Engineer: The target is the bacterial transcription termination/antitermination protein NusG: MNENVQDNVPDEVPASDAGAPAQDAAPLSVPVSNKRWYVVHVYSGMEKSVMRALTERIERAGMSEQFGQILVPTEEVVEVKNGSKSVTERRFFPGYVLVEMEMTDETWHLVKNTSKVTGFIGGKSNKPTPIPAREIDKIMQQVQEGVEKPRPKVLYEVGEQVRIKEGPFTDFNGNVEEVNYEKSKVRVTVTIFGRATPVELEFGQVEKV

The starting design is an antibody Fv, numbered sequentially along each chain: VH: EVQLVESGGGLIQPGGSLRLSCAASGLTISDNDMHWVRQAPGKGLEWVSVLESGGSTAYADSVKGRFTISRNNSKNTLYLQMNSLRAEDTAIYYCARFTFAGFDSWGQGTLVTVSS VL: DIQMTQSPSSVSASVGDRVTITCRASQGIFLYLAWYQQKPGKAPQLLIYAAFASGSGVPPRFSGSGSGTDFTLTITSLQPEDFASYYCQQDVFPDPITFGGGTKVEIK

Co-folded model of the target and the binder:
Amino acid sequence: MNENVQDNVPDEVPASDAGAPAQDAAPLSVPVSNKRWYVVHVYSGMEKSVMRALTERIERAGMSEQFGQILVPTEEVVEVKNGSKSVTERRFFPGYVLVEMEMTDETWHLVKNTSKVTGFIGGKSNKPTPIPAREIDKIMQQVQEGVEKPRPKVLYEVGEQVRIKEGPFTDFNGNVEEVNYEKSKVRVTVTIFGRATPVELEFGQVEKV
Amino acid sequence: EVQLVESGGGLIQPGGSLRLSCAASGLTISDNDMHWVRQAPGKGLEWVSVLESGGSTAYADSVKGRFTISRNNSKNTLYLQMNSLRAEDTAIYYCARFTFAGFDSWGQGTLVTVSS
Amino acid sequence: DIQMTQSPSSVSASVGDRVTITCRASQGIFLYLAWYQQKPGKAPQLLIYAAFASGSGVPPRFSGSGSGTDFTLTITSLQPEDFASYYCQQDVFPDPITFGGGTKVEIK
Repeated sequence: MNENVQDNVPDEVPASDAGAPAQDAAPLSVPVSNKRWYVVHVYSGMEKSVMRALTERIERAGMSEQFGQILVPTEEVVEVKNGSKSVTERRFFPGYVLVEMEMTDETWHLVKNTSKVTGFIGGKSNKPTPIPAREIDKIMQQVQEGVEKPRPKVLYEVGEQVRIKEGPFTDFNGNVEEVNYEKSKVRVTVTIFGRATPVELEFGQVEKV
Repeated sequence: EVQLVESGGGLIQPGGSLRLSCAASGLTISDNDMHWVRQAPGKGLEWVSVLESGGSTAYADSVKGRFTISRNNSKNTLYLQMNSLRAEDTAIYYCARFTFAGFDSWGQGTLVTVSS
Repeated sequence: DIQMTQSPSSVSASVGDRVTITCRASQGIFLYLAWYQQKPGKAPQLLIYAAFASGSGVPPRFSGSGSGTDFTLTITSLQPEDFASYYCQQDVFPDPITFGGGTKVEIK
């Protein structure tokens, strides 16, 4: 009758016995060592859309425990108005979304098959290169607090009126039709002699009206 | 499998003009961001120009107004028209494709020498 | 423009040595940094992109690290074929692409 010897096998010891040192009174932390941070390349301008789509797909697939945070890299710009400082603009580092996740075949496929994702940085297999562990804190600070830099940024919206500062259409007003933040280009429709003429310009060639 | 082959380099006097060509196979020029990068003898790499897949162009300050990047899609060929050449334009000129993975394809280069 | 400063400008090393090359950007470039190898008389070849990701076919002895302004290329066991010049390169939108000044690795 020893086929039931398993009843007193050491494996019936509570799971915390092997990983619970003399300080069991303080095991309040949940281990997250299976998760690493990965850089996911996406179509430029789609970073927030991908973040939302990933979040929805993770929940629907029941994989919430295998994922952590999803972050879009940003930078804050400080403006001074009326003698007080405020954070009024955020810059994005185009094309990258940071994903904290456990890397498995299933999690890899969920991310890779999300619309507007081109792939993981560091390969197309289920073993892409995670962000180096020694760089995690520095990178997270850059993402959360922004990067200090001298470059001002101006955000344009479709339908906004702008004035052209340079080129053959100098001093004409036009309406923004399309904005490409990756390449600092804006397509502006200018009315000349009653005809709408689309013109592609750099951000430095236009100003807000 | 990607091959980029530059041609059109040579010896030219200051103030002269020269047109470089880059014939591509294994990629379509119009679907890619295509660049010129140069290297003066014994010196480092210097970015020169880009023609983006969408048709937009940009130039290094050192060549603005003198160089023009263009392409012929039916010949799958990138061009660099260089006018008002100066001695400091002497370099090997590379044609290269840029992606989110950096410059992942390069030609072997063509030498331009500007000397009186 | 974003200035890229490489150091050292040259290094002499023996086969099997660990070689470290550094690159500093004049302002934050996040992860938008690549490393290239150029052998004498040849075009550059991509080694590392996105600061830490290996290019296709790159031996595992080459690794990249860093973010923001300070970046490192490491060769963990120098081989005879690693005699070359090495360049870092940034591509932060919307700035023009710039390269570091290069590091020549010479085999003793």

How does it sit?

Analyst: Mostly on its light chain. Light-chain F30 and Y32 cover a hydrophobic patch around target F93 and Y96, light-chain F52 lies against the target's T129 to P132 loop, and heavy-chain F100 meets target H41. All structures and binding effects here are computed predictions, not measurements.

Engineer: The first trial swaps Q to W at light-chain position 27, where glutamine grazes target K149 and R151. What happens?

Analyst: Predicted affinity is higher, and the swap is kept. Tryptophan lies along target K149 through P152, probably burying more of that stretch with its broad ring.

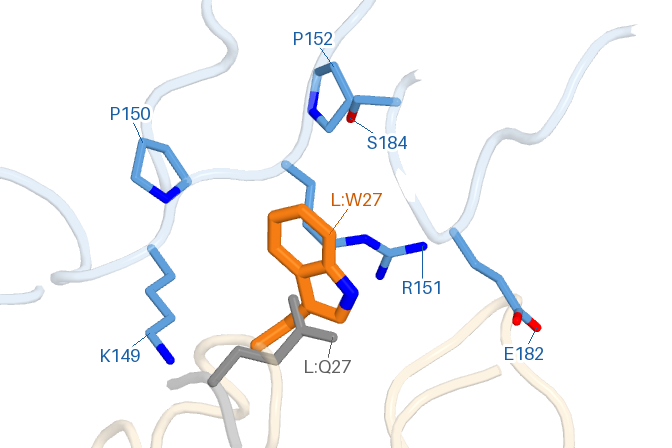
Light-chain Q to W at position 27, with the old side chain gray, the new orange, and target residues including K149 through P152 blue. Throughout, dashed lines are the polar contacts of just the one model drawn; the discussion ignores those that don't recur across predictions.

Engineer: What about W to E at light-chain position 27, replacing that ring, plus L to V at light-chain position 31, which touches target I139?

Analyst: It ranks far lower than the best design so far, with no reliable placement. Lost hydrophobic surface is plausible, but either swap could be responsible.

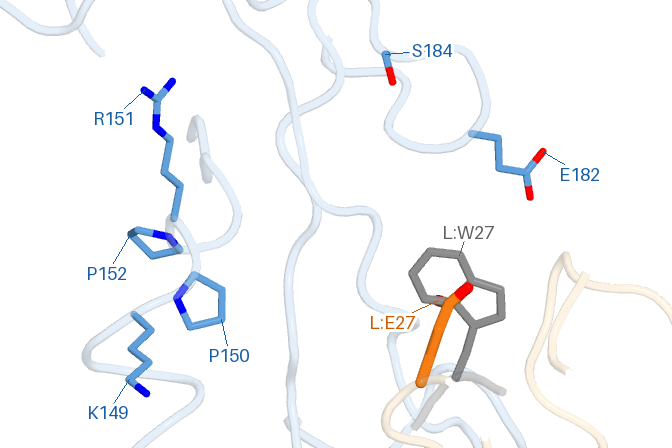
Light-chain W to E at position 27, beside target K149 through P152.

Engineer: And F to Q at heavy-chain position 100, touching target H41 and I121, with G to D at light-chain position 28, skimming target V147 and K149?

Analyst: The predicted effect is strongly negative. The binding arrangement is uncertain, so contacts cannot explain why.

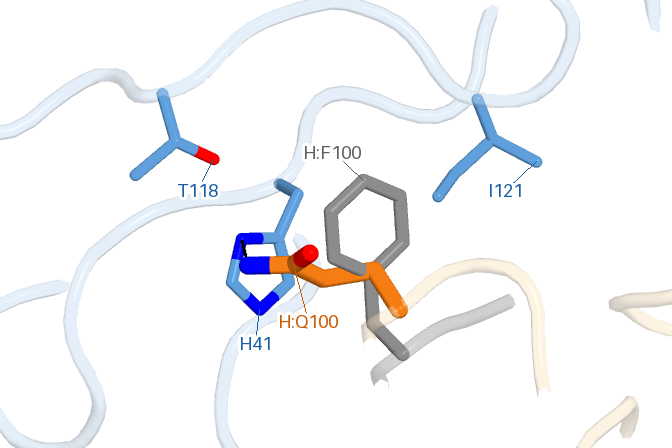
Heavy-chain F to Q at position 100, near target H41 and I121.

Engineer: Suppose that phenylalanine, against target H41 and I121, changes alone: F to P at heavy-chain position 100?

Analyst: That is a poorer predicted binder. Proline keeps target H41 but loses I121, and the antibody shifts. Its shorter reach may be the cost here.

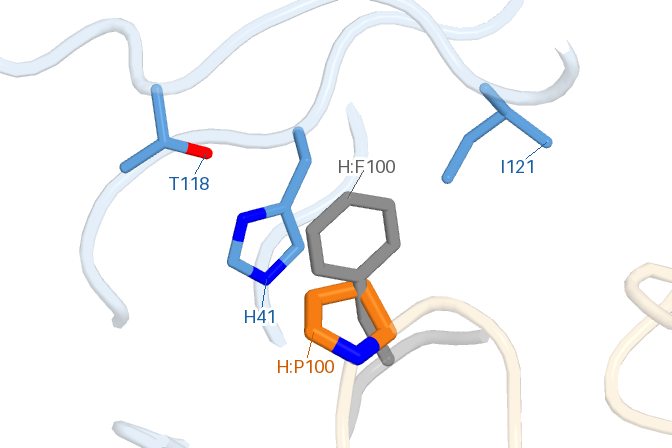
Heavy-chain F to P at position 100, near target H41 and I121.

Engineer: Light-chain Y49 touches target I121 and hydrogen-bonds to the target G122 backbone; light-chain F52 contacts target V39, I121 and the T129 loop. What of Y to F at position 49 with F to Y at position 52?

Analyst: Predicted affinity is lower. The new tyrosine trades target I121 for P130, and the G122 bond disappears. Removing the hydroxyl that made it may matter, though neither swap is isolated.

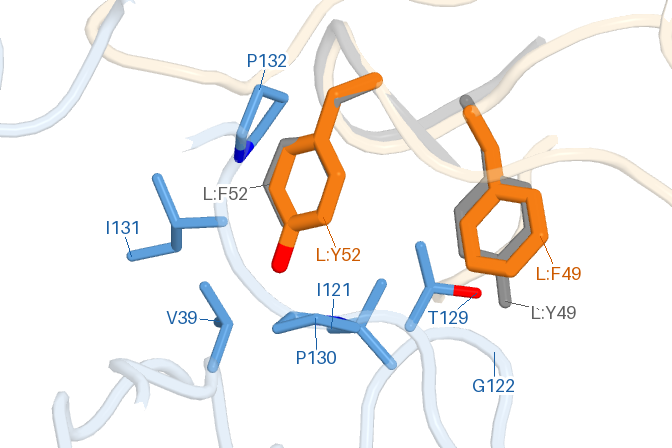
Light-chain Y to F at position 49 and F to Y at position 52, around target G122 and P130.

Engineer: Light-chain Y32 rests against target F93 and Y96 and hydrogen-bonds to the target backbone at F93 and P94. Light-chain D95 salt-bridges target R151. How about Y to N at position 32 with D to T at position 95?

Analyst: The pair ranks much lower. Asparagine still touches both rings, but the backbone bonds and salt bridge vanish. Either loss could contribute.

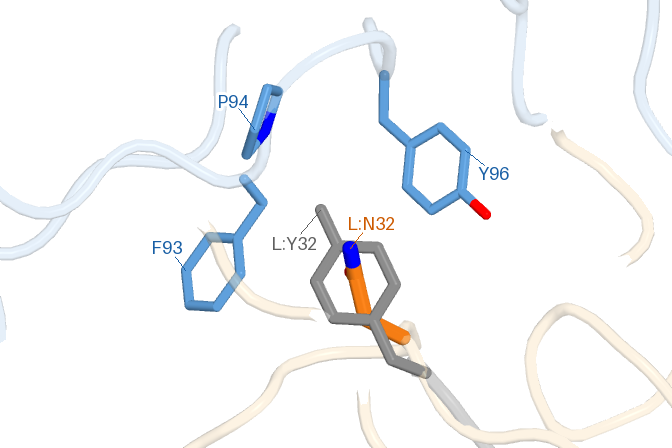
Light-chain Y to N at position 32, beside target F93, P94 and Y96.

Engineer: And F to L at light-chain position 93, which only brushes target P94 and R151?

Analyst: The predicted effect is negative. Leucine makes no lasting contact, so even a glancing touch may help in this setting.

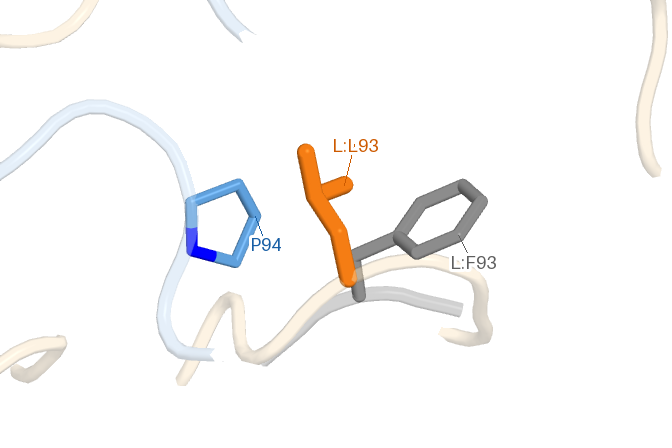
Light-chain F to L at position 93, near target P94.

Engineer: What if F to P at heavy-chain position 100, by target H41 and I121, accompanies Y to H at light-chain position 32, bonded to target F93 and P94?

Analyst: This is a better predicted binder, and both swaps join light-chain W27. Proline touches target H41; histidine keeps the target P94 backbone bond and contacts target F93 and Y96. Since proline alone hurts, histidine appears responsible, at least alongside proline. Perhaps its smaller ring lets neighbours settle, as light-chain F30 gains target L98, though that also happens with proline alone.

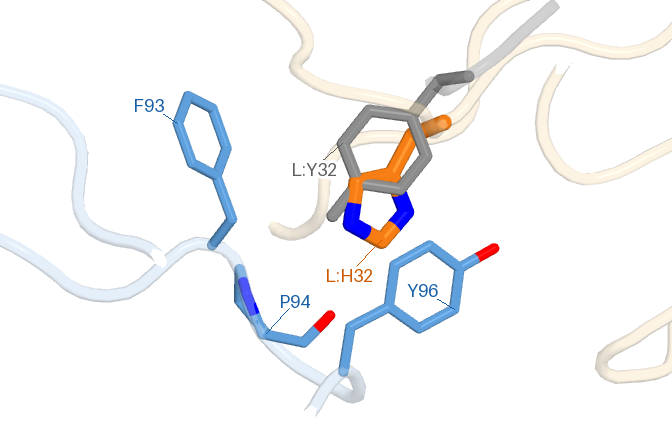
Light-chain Y to H at position 32, beside target F93, P94 and Y96.

Engineer: Light-chain V92 hardly reaches target F93. What does V to F at position 92 do?

Analyst: It ranks lower than the best design so far. Phenylalanine adds contact with target F93 and P94, so the contacts leave the drop unexplained.

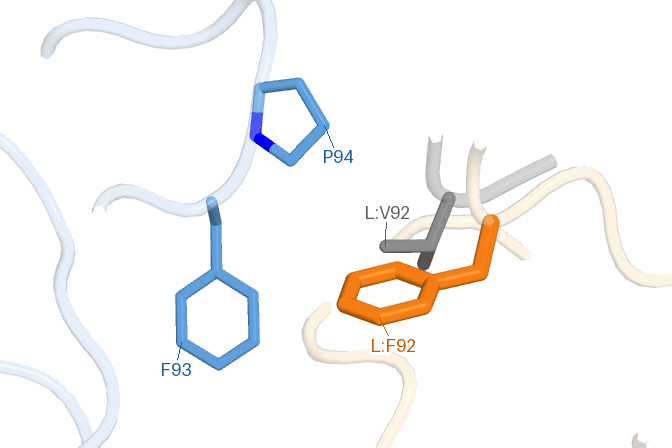
Light-chain V to F at position 92, near target F93 and P94.

Engineer: Light-chain F30 nestles among target P73, F93, Y96, L98, I139 and V143. What about F to M at position 30?

Analyst: Predicted affinity is far lower. Methionine loses target Y96, L98 and V143, suggesting that a flexible chain cannot fill this patch like a flat ring.

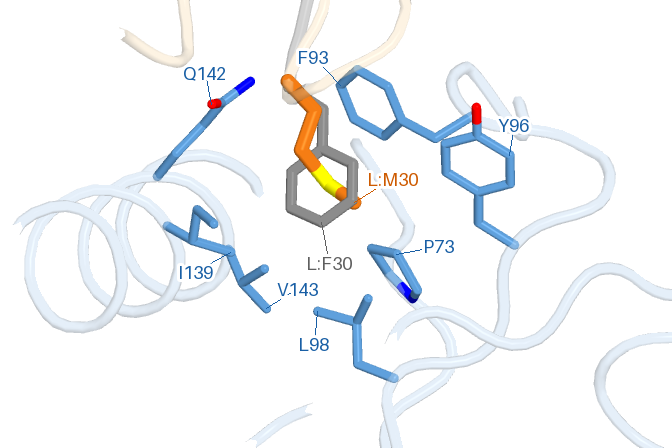
Light-chain F to M at position 30, among target P73, Y96 and L98.

Engineer: And P to S at heavy-chain position 100, touching target H41, with F to S at light-chain position 52, covering target V39 and T129 through P132?

Analyst: A much poorer predicted binder results, without a dependable placement. Small, polar serines probably bury too little surface, though their effects cannot be separated.

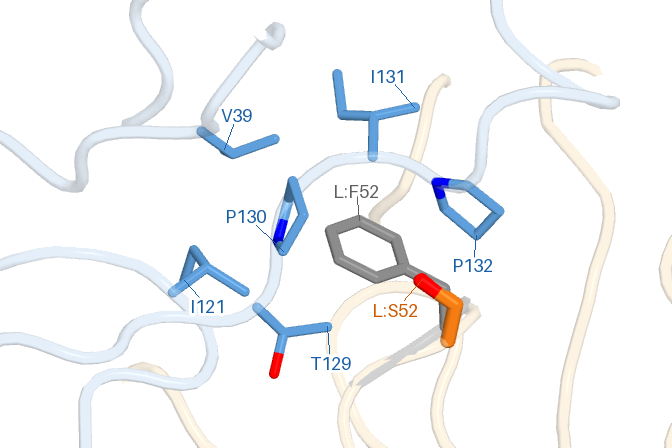
Light-chain F to S at position 52, overlaid on the earlier pose by target V39 and I131.

Engineer: How about F to Y at light-chain position 52, on that same surface, with F to L at light-chain position 93, now against target P94?

Analyst: The predicted effect is positive, and both carry forward. Leucine retains target P94, while tyrosine keeps the ring contacts and adds a hydrogen bond to the target T129 backbone. That bond plausibly helps, but both swaps appear in earlier losing trials, so context seems to matter.

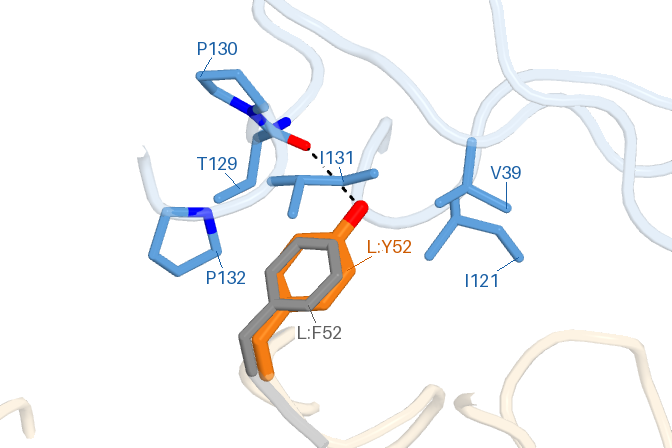
Light-chain F to Y at position 52, beside target T129 through P132.

Engineer: Light-chain F30 fills its hydrophobic patch, and light-chain L31 touches target Y96 and I139. What of F to A at position 30 with L to I at position 31?

Analyst: It ranks far below the best design so far and cannot be placed reliably. Losing the ring is the likelier cause, although isoleucine may contribute.

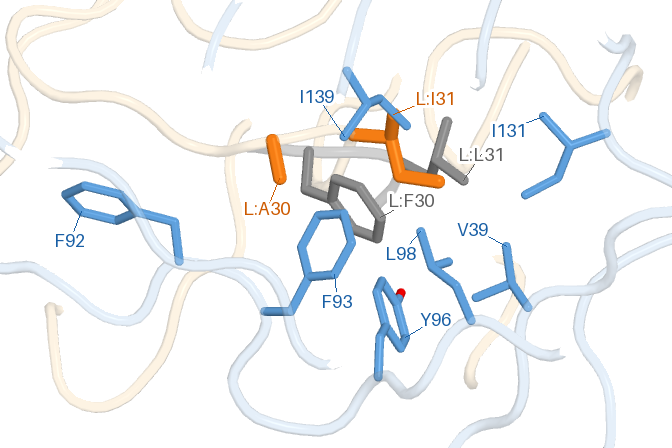
Light-chain F to A at position 30 and L to I at position 31, near target Y96 and I139.

Engineer: And just F to I at light-chain position 30, where the ring meets target P73, F93, Y96, L98 and I139?

Analyst: Predicted affinity is much lower. Like methionine, isoleucine misses target Y96 and L98, so hydrophobicity alone seems insufficient.

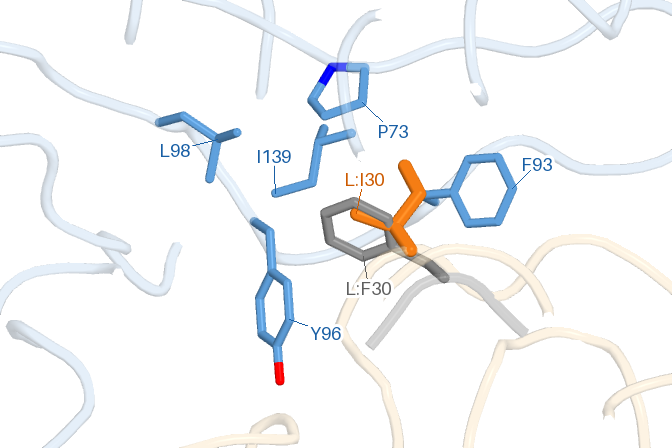
Light-chain F to I at position 30, among target P73, Y96 and L98.

Engineer: What about Y to R at light-chain position 52, bonded to the target T129 loop, with V to A at light-chain position 92, against target F93?

Analyst: The predicted effect is sharply negative, with no trustworthy arrangement. Charged arginine may suit this largely nonpolar surface poorly, and alanine may sacrifice contact.

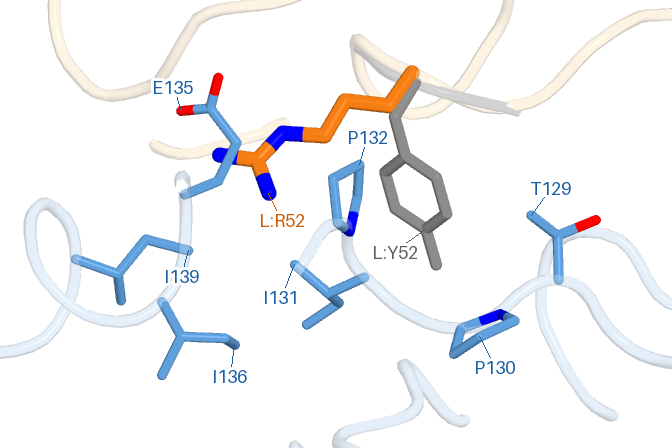
Light-chain Y to R at position 52, overlaid on the earlier pose by target T129 through P132.

Engineer: Which design is best overall?

Analyst: The one carrying heavy-chain P100 and light-chain W27, H32, Y52 and L93. It ranks far higher than the start, with a confidently predicted interface: VH: EVQLVESGGGLIQPGGSLRLSCAASGLTISDNDMHWVRQAPGKGLEWVSVLESGGSTAYADSVKGRFTISRNNSKNTLYLQMNSLRAEDTAIYYCARFTPAGFDSWGQGTLVTVSS VL: DIQMTQSPSSVSASVGDRVTITCRASWGIFLHLAWYQQKPGKAPQLLIYAAYASGSGVPPRFSGSGSGTDFTLTITSLQPEDFASYYCQQDVLPDPITFGGGTKVEIK

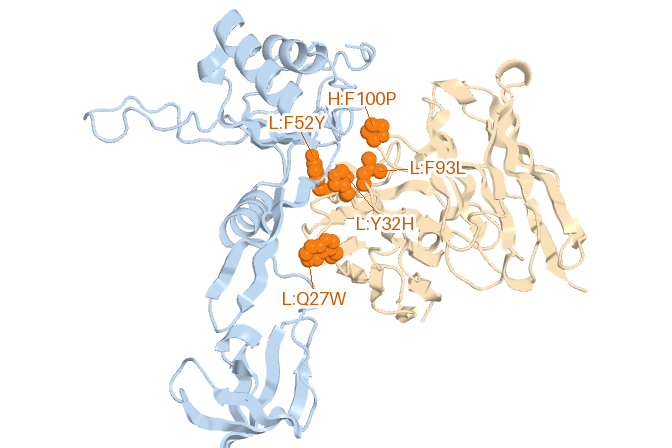
The final complex, with the target pale blue, the binder pale orange and changed side chains as orange spheres.

Engineer: What does this target want?

Analyst: The predictions favor light-chain rings on nonpolar surfaces, supported by hydrogen bonds to the target backbone. Light-chain position 30 wants phenylalanine reaching target Y96 and L98. Light-chain H32 bonds to target P94, while light-chain tyrosines 49 and 52 bond to target G122 and T129, respectively. Tryptophan suits light-chain position 27, though it ends up against target R91. Heavy-chain P100 and light-chain L93 are favored only in combination.

On the light chain, the predictions discourage nonaromatic replacements at position 30 and phenylalanine at 92. Less certainly, because those swaps come paired, they also discourage charged or small polar side chains at 27, 32 and 52.